Substitutions in an antibody Fv modelled against the co-chaperonin GroES

Target, GroES: MTTTSSKVAIKPLEDRIVVQPLDAEQTTASGLVIPDTAKEKPQEGVVLAVGPGRFEDGNRLPLDVSVGDVVLYSKYGGTEVKYNGEEYLVLSARDVLAIVEK

Starting Fv: VH: QVQLVQSGAEVKKPGASVKVSCKASGYISPLTTYNWVRQATGQGLEWMGGMSLLSLTAGYAQKFQGRVTMTTNTAISTAYMELSSLRSEDTAVYYCVRTYFEKLPRRFLWYLDPWGQGTLVTVSS VL: QSVLTQPPSASGTPGQRVTISCSGSSSNIGRDDVSWYQQLPGTAPKLLIYSNNLRPSGVPDRFSGSKSGTSASLAIGGLQSEDEADYYCAAAERGVILAWVFGGGTRLTVL

Predicted complex (target, then binder):
Amino acid sequence: MTTTSSKVAIKPLEDRIVVQPLDAEQTTASGLVIPDTAKEKPQEGVVLAVGPGRFEDGNRLPLDVSVGDVVLYSKYGGTEVKYNGEEYLVLSARDVLAIVEK
Amino acid sequence: QVQLVQSGAEVKKPGASVKVSCKASGYISPLTTYNWVRQATGQGLEWMGGMSLLSLTAGYAQKFQGRVTMTTNTAISTAYMELSSLRSEDTAVYYCVRTYFEKLPRRFLWYLDPWGQGTLVTVSS
Amino acid sequence: QSVLTQPPSASGTPGQRVTISCSGSSSNIGRDDVSWYQQLPGTAPKLLIYSNNLRPSGVPDRFSGSKSGTSASLAIGGLQSEDEADYYCAAAERGVILAWVFGGGTRLTVL
Repeated sequence: MTTTSSKVAIKPLEDRIVVQPLDAEQTTASGLVIPDTAKEKPQEGVVLAVGPGRFEDGNRLPLDVSVGDVVLYSKYGGTEVKYNGEEYLVLSARDVLAIVEK
Repeated sequence: QVQLVQSGAEVKKPGASVKVSCKASGYISPLTTYNWVRQATGQGLEWMGGMSLLSLTAGYAQKFQGRVTMTTNTAISTAYMELSSLRSEDTAVYYCVRTYFEKLPRRFLWYLDPWGQGTLVTVSS
Repeated sequence: QSVLTQPPSASGTPGQRVTISCSGSSSNIGRDDVSWYQQLPGTAPKLLIYSNNLRPSGVPDRFSGSKSGTSASLAIGGLQSEDEADYYCAAAERGVILAWVFGGGTRLTVL
């Protein structure tokens, strides 16, 4: 079996970011099952790469999001990329709803 | 286990450049970042910068901005650090080290492991 | 450039417990995990503690770590002569890539 390491890069353009979705919580802290009506809830993911920012009026506008941040994002935004058995999501800044701070 | 093996010691004159290589053995995740950390004799560890394999984006410490370039050749699992305009203060052991990203069910961890064996660069006239 | 603050030296006798402090800021220890590295004389650093308090395989349980606010601590119980080394704390700072910040190092002497 041939071992193939990182031959593919995902370099986000402009205001895009690469996020790896975190596993969704299926139950509350008390063990109750989350109802199907919650399937439209925003997702959480870890930021793994950030683009250089949108170019506007002759200036590069850097993103407010950094590698390592956990973001809340719209489920239906972005483009899914599957690489080496792992799922990544490429989002634009518009799809990011918040940075999760704990 | 992954090992990082670095190129051999270098002796340089002030004003020259040096390019140190770091070859990885074993599987390298696309999440890997190669870091370069130097240590002058009797001194502490100093982060110089790193290169993300996921995005092929480099980031450099401000002190080295403009003098350092970090690159990778993924086909041979090798990272490079080139430092230009060398001065005697650049005499140090240069380490490559991986940022390992460990996925857990609801979070990621990151830490530096493994370290290369180090490359002594001596700058003298 | 940010730096974490450690005492420059520490000492103890075999069997004692020694602690090494590490102080940072809200941009590093305050929001990201601490890791600790052991450097034996003439060797490369080696991962000792990650995620504040976890030990990689092969590290004895007499090494322990903790974090509170913007500070961290490494404790070494049952001190042994082979523990004589330099110890560094480290934390990441978020950005375009994860940047790393190290403490100045603590030289531990076993008397």

The site combines strand residues of GroES, including Gln20, Val46, Leu48, Gly68, Asp69, Glu86 and Tyr88, with loops around Ile10, Asp23 and Val67. It offers hydrophobic patches, exposed backbone and several acidic side chains. Antibody residues carry the prefix H: (heavy) or L: (light), target residues carry none, and numbering is sequential along each chain.

All structures, and all gains or losses in binding, are computed rather than measured. Each candidate is built from and compared with the parent, the best design up to that point.

Candidate 1. H:Leu54→Ile is expected to reduce affinity. In CDR-H2, leucine makes a backbone hydrogen bond with Ile10 and packs against Ile10, Leu48 and Ala49. Isoleucine keeps the bond but packs only against Leu48, suggesting that branching next to the backbone fits this hydrophobic patch less well. The parent is retained.

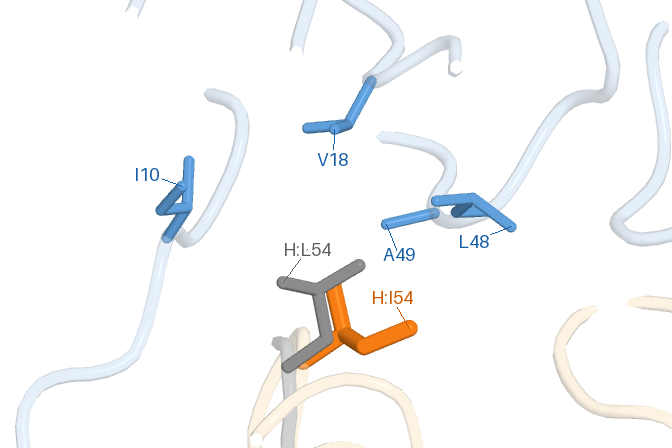
H:Leu54→Ile beside Ile10, Val18, Leu48 and Ala49, with the old side chain gray, the new one orange and target residues blue. Only one of the repeated predictions is pictured each time, with dashes for its possible hydrogen bonds; the text goes by what most predictions agree on, which may be fewer bonds.

Candidate 2. H:Leu56→Trp + H:Pro105→Asn + L:Gly95→Thr scores far below the parent and is dropped. The original residues supply packing on Ala9 and backbone hydrogen bonds with Asp23 and Val67, respectively. The variant cannot be placed reliably on the target, so the loss cannot be traced to any one substitution.

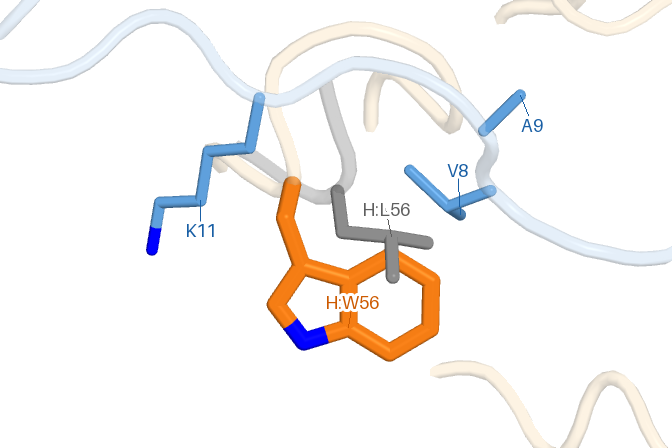
H:Leu56→Trp near Val8, Ala9 and Lys11.

Candidate 3. With H:Arg106→His, predicted binding is essentially unchanged, and the parent stays. The CDR-H3 arginine packs against Glu25 and forms a salt bridge with it, whereas histidine only grazes Leu22 and Asp23. That charge pair apparently contributes little.

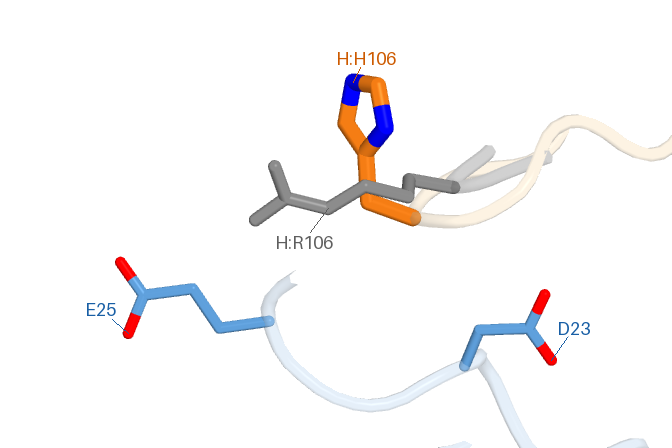
H:Arg106→His near Asp23 and Glu25.

Candidate 4. H:Leu56→Gln scores level with the parent and is not adopted. Both side chains rest against Ala9, so this small CDR-H2 contact seems not to require a hydrophobic residue.

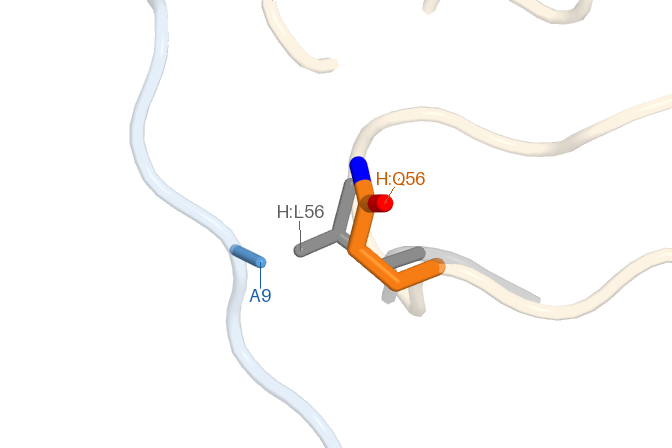
H:Leu56→Gln beside Ala9.

Candidate 5. L:Leu98→Phe weakens the modelled interaction. The CDR-L3 leucine packs against Val67. Phenylalanine touches both Val67 and Gly68, and H:Phe101 gains contact with Leu48. These added contacts do not explain the decline, although a rigid ring may fit less comfortably here. Leucine is kept.

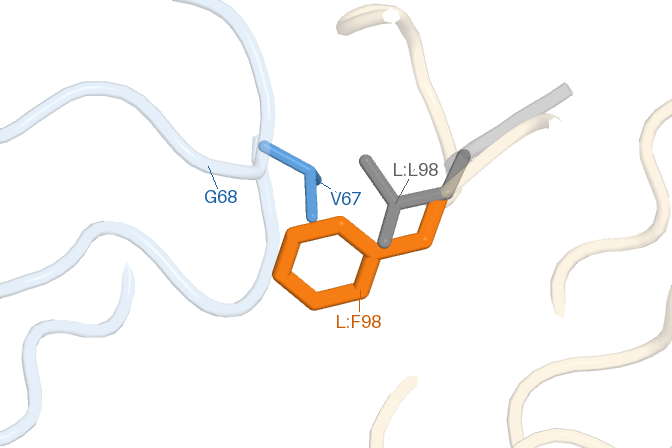
L:Leu98→Phe beside Val67 and Gly68.

Candidate 6. For H:Leu54→Ala, the predicted effect is negative. Leucine's packing and its backbone bond with Ile10 give way to faint contact with Ile10, Lys11, Leu48 and Ala49, and H:Lys103 no longer packs against Gln20. A methyl group is probably too small to seat the loop on this patch. The parent stands.

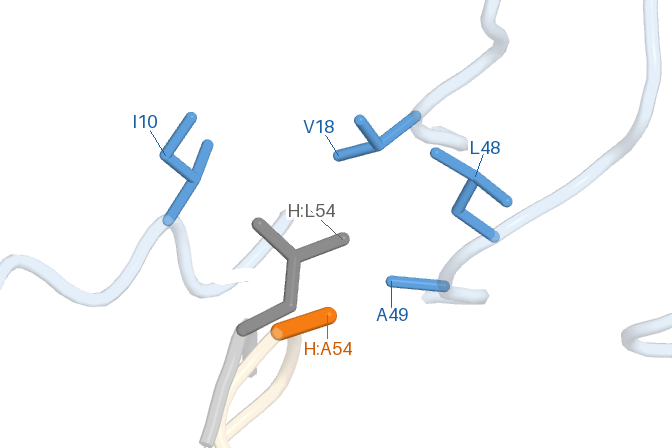
H:Leu54→Ala with Ile10, Val18, Leu48 and Ala49.

Candidate 7. H:Leu53→Gln + H:Lys103→Arg + H:Phe108→Met is expected to enhance affinity and becomes the parent. In CDR-H3, arginine preserves lysine's packing on Gln20 and salt bridge with Glu86, while adding hydrogen bonds to Gln20 and Tyr88. Methionine covers Gln20, Val46 and Leu48 as phenylalanine does, and H:53 only brushes Ala9 before and after. Elsewhere, H:Ser29 gains a hydrogen bond to Glu86 and H:Trp110 reaches Val46, while H:Leu31 leaves Tyr88. Arginine's extra hydrogen-bond donors plausibly help, but the substitutions are not tested separately.

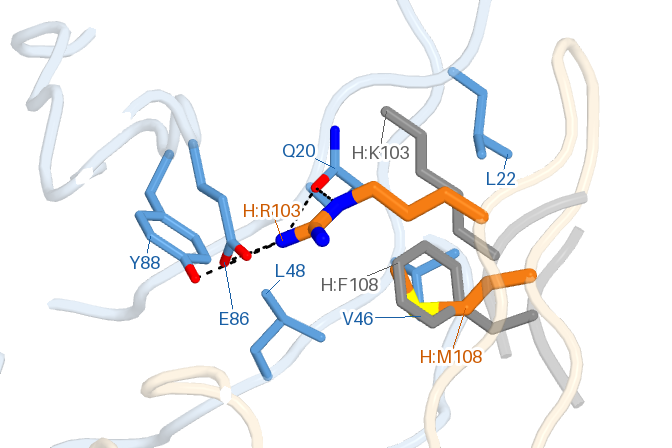
H:Phe108→Met and H:Lys103→Arg among Gln20, Leu22, Val46, Leu48, Glu86 and Tyr88.

Candidate 8. L:Arg94→Ile scores below the parent. The CDR-L3 arginine lies against Gly68 and Asp69 and forms a salt bridge with the latter. Isoleucine, shorter and uncharged, packs against Ser66 instead. H:Leu31 regains Tyr88, but this apparently cannot offset the lost charge pair and packing, and arginine stays.

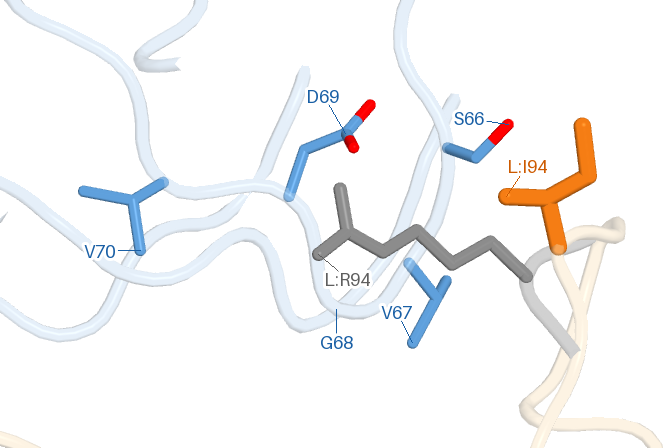
L:Arg94→Ile beside Ser66, Val67, Gly68, Asp69 and Val70.

Candidate 9. Predicted binding is reduced by H:Leu54→Val, which is discarded. The backbone bond with Ile10 survives and H:Leu31 again touches Tyr88, but leucine's packing on Ile10 and Leu48 disappears. Together with isoleucine and alanine, valine suggests that this patch needs both the reach and the shape of leucine.

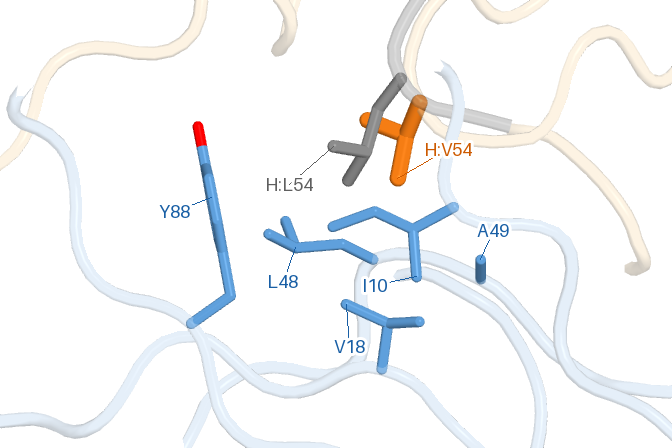
H:Leu54→Val with Ile10, Val18, Leu48, Ala49 and Tyr88.

Candidate 10. H:Leu31→Gln leaves predicted binding about the same and is not carried forward. This CDR-H1 position still packs against Leu48 and now hydrogen-bonds to Tyr88. H:Pro30 also gains Tyr88 and H:Phe101 gains Leu48. However, the H:Ser29 bond to Glu86 is lost, as are the contacts of H:Met108 with Leu48 and H:Trp110 with Val46. Gains and losses may simply cancel.

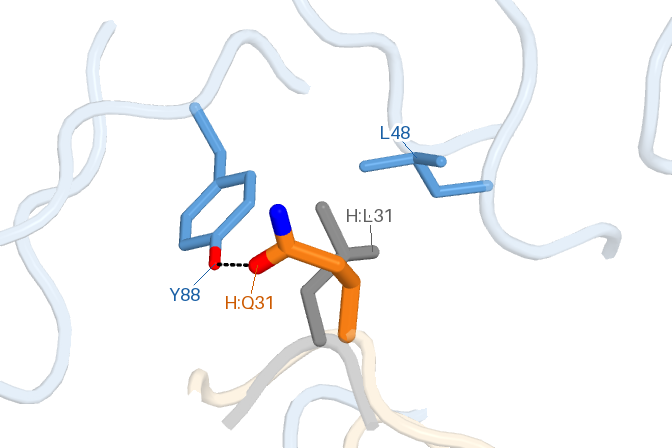
H:Leu31→Gln beside Leu48 and Tyr88.

Candidate 11. With H:Pro30→Gln, the modelled interaction gets stronger, and this candidate becomes the parent. In CDR-H1, proline packs only against Tyr83. Glutamine packs against Lys7, Glu86 and Tyr88 and hydrogen-bonds to Asn84, Glu86 and the Tyr83 backbone, while H:Gln53 gains contact with Lys7. A longer side chain whose amide both donates and accepts hydrogen bonds appears well matched to this polar region.

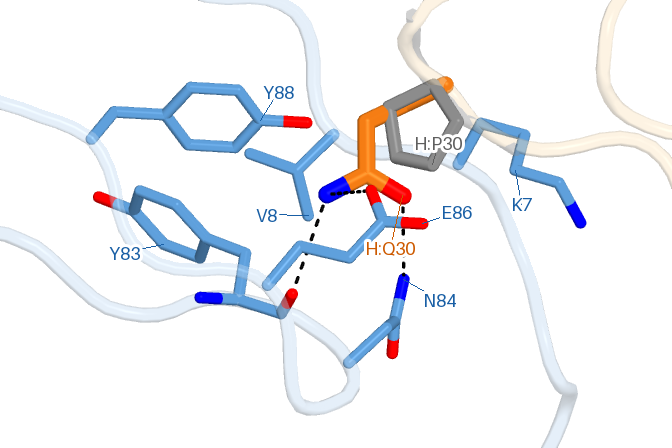
H:Pro30→Gln among Lys7, Val8, Tyr83, Asn84, Glu86 and Tyr88.

Candidate 12. L:Leu98→Ser is expected to reduce affinity sharply and is rejected. Small, polar serine scarcely reaches Val67. The heavy chain also loses the H:Ser29 bond to Glu86, the H:Gln30 bond to the Tyr83 backbone and the H:Gln53 contact with Lys7. Leucine's hydrophobic packing may therefore steady the orientation of the whole Fv.

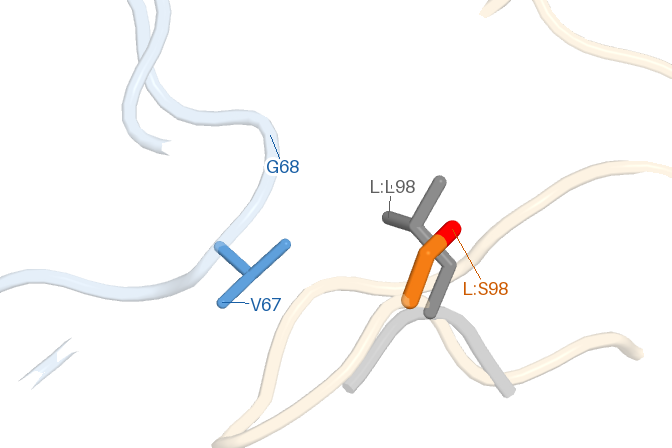
L:Leu98→Ser beside Val67 and Gly68.

Candidate 13. L:Leu98→Phe, now on the current parent, again scores lower and is set aside. The ring extends the contact from Val67 to Gly68 as before, while H:Gln30 loses its packing on Lys7. With both serine and phenylalanine faring worse, the position seems to prefer a medium-sized aliphatic side chain.

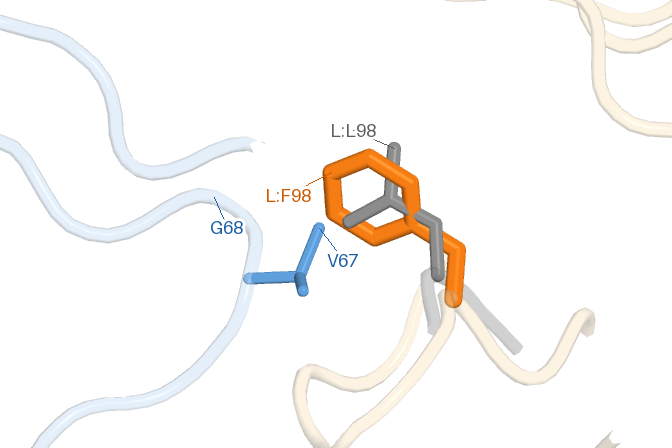
L:Leu98→Phe on the current parent, with Val67 and Gly68.

Candidate 14. The predicted effect of H:Pro105→His is negative, so proline remains. Proline packs against Asp23 and shares a backbone hydrogen bond with it, whereas histidine holds no lasting contact with the target. H:Arg106 also loses its packing on Glu25. New contacts of H:Leu31 with Tyr88, H:Phe101 with Leu48 and H:Arg103 with the Pro21 backbone do not compensate. Proline's rigid ring probably shapes CDR-H3 to meet Asp23.

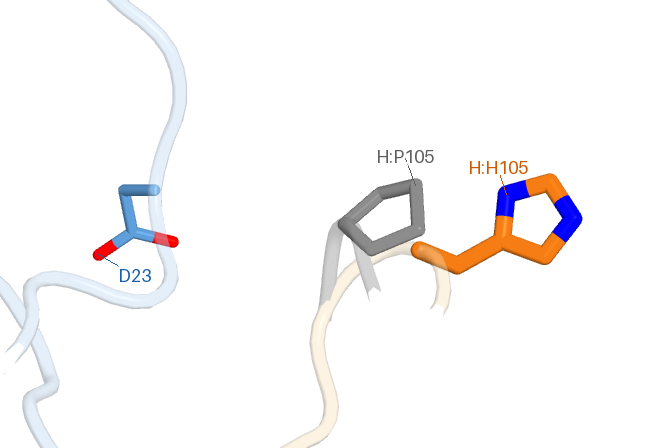
H:Pro105→His near Asp23.

Candidate 15. H:Pro105→Asp + L:Arg31→Tyr + L:Val96→Ser greatly weakens the modelled interaction and is dropped. Aspartate loses proline's hold on Asp23, possibly aggravated by repulsion between like charges. In CDR-L1, tyrosine hydrogen-bonds to Asp69, where the parent's arginine only skims Glu101. Serine, like valine, lies loosely near Val50 and Val67. L:Asp32 gains a salt bridge with Lys102, while H:Gln30 trades its Lys7 and Tyr88 contacts and its bond to the Tyr83 backbone for packing on Tyr83. Candidate 14 makes proline's removal a likely contributor, but its share is unknown.

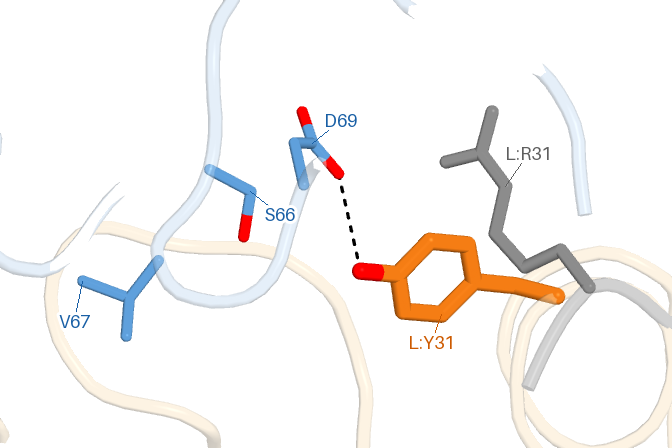
L:Arg31→Tyr near Ser66, Val67 and Asp69, with the parent superimposed on the new pose.

Candidate 16. For H:Pro105→Asn + L:Arg94→Pro + L:Val96→His, predicted binding is severely reduced, and the parent is kept. No dependable binding pose emerges, so the new contacts are unknown. The substitutions remove the proline that meets Asp23, the arginine paired with Asp69 and a valine only lightly engaged. Earlier single substitutions point to the proline and arginine, without establishing the cause here.

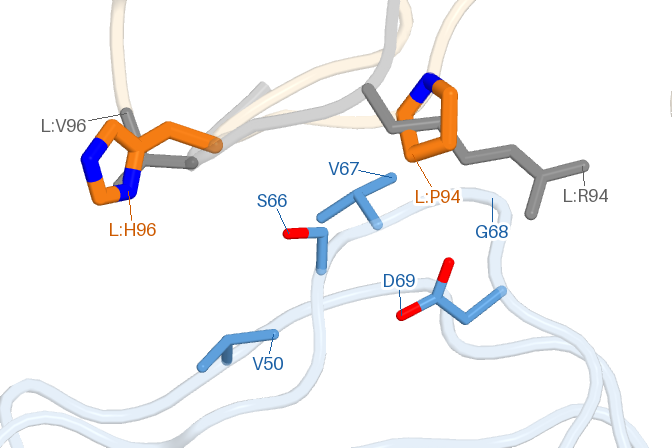
L:Arg94→Pro and L:Val96→His near Val50, Ser66, Val67, Gly68 and Asp69.

Candidate 17. L:Val96→Gly scores about the same as the parent and is not adopted. The CDR-L3 valine makes only marginal contact with Val50 and Val67. Glycine still grazes Val67, and H:Gln53 loses its contact with Lys7. The valine side chain appears dispensable.

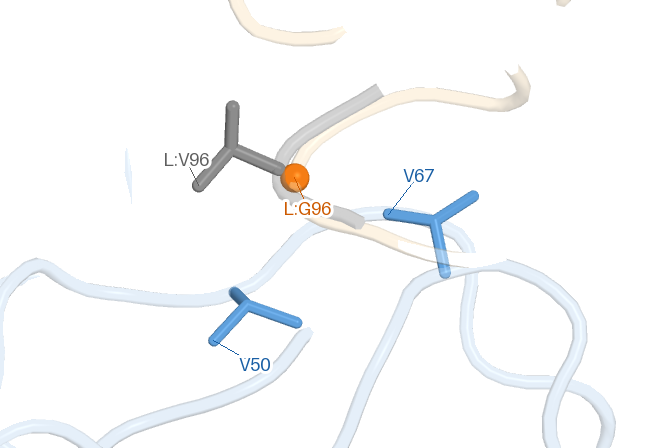
L:Val96→Gly near Val50 and Val67.

The best design overall is candidate 11, which carries H:Pro30→Gln + H:Leu53→Gln + H:Lys103→Arg + H:Phe108→Met. Its predicted binding is far better than that of the starting Fv, although confidence in the modelled interface is only moderate.

Final Fv: VH: QVQLVQSGAEVKKPGASVKVSCKASGYISQLTTYNWVRQATGQGLEWMGGMSQLSLTAGYAQKFQGRVTMTTNTAISTAYMELSSLRSEDTAVYYCVRTYFERLPRRMLWYLDPWGQGTLVTVSS VL: QSVLTQPPSASGTPGQRVTISCSGSSSNIGRDDVSWYQQLPGTAPKLLIYSNNLRPSGVPDRFSGSKSGTSASLAIGGLQSEDEADYYCAAAERGVILAWVFGGGTRLTVL

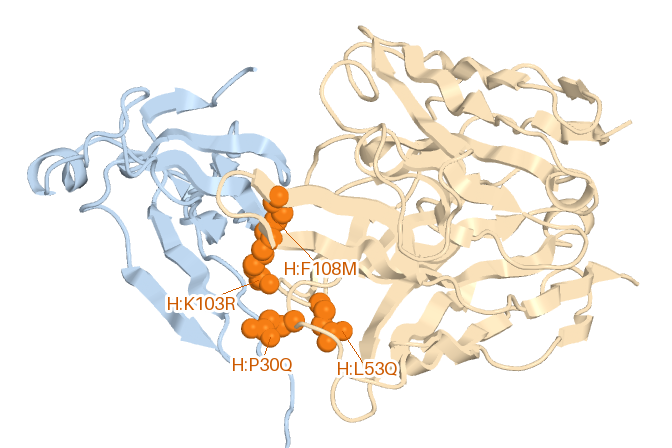
The final complex, with GroES pale blue, the Fv pale orange and side chains that differ from the start as orange spheres.

Against this site, the predictions favor closely fitting hydrophobic contacts supported by long polar side chains. Leucine is preferred at H:54, on Ile10 and Leu48, and at L:98, on Val67. Glutamine at H:30 suits the region around Asn84, Glu86 and Tyr88, arginine at L:94 complements Asp69, and proline at H:105 presents the backbone to Asp23. Arginine at H:103, bonding to Gln20 and Tyr88, and methionine at H:108, covering Val46 and Leu48, are supported only as part of a combined change. H:Trp110 and the L:Gly95 backbone also contact the target, but neither is tested alone.

H:31, H:56, H:106 and L:96 each tolerate the single substitution tried. The predictions argue against small or β-branched residues at H:54, small polar or aromatic residues at L:98, removing the charge at L:94, and replacing H:Pro105.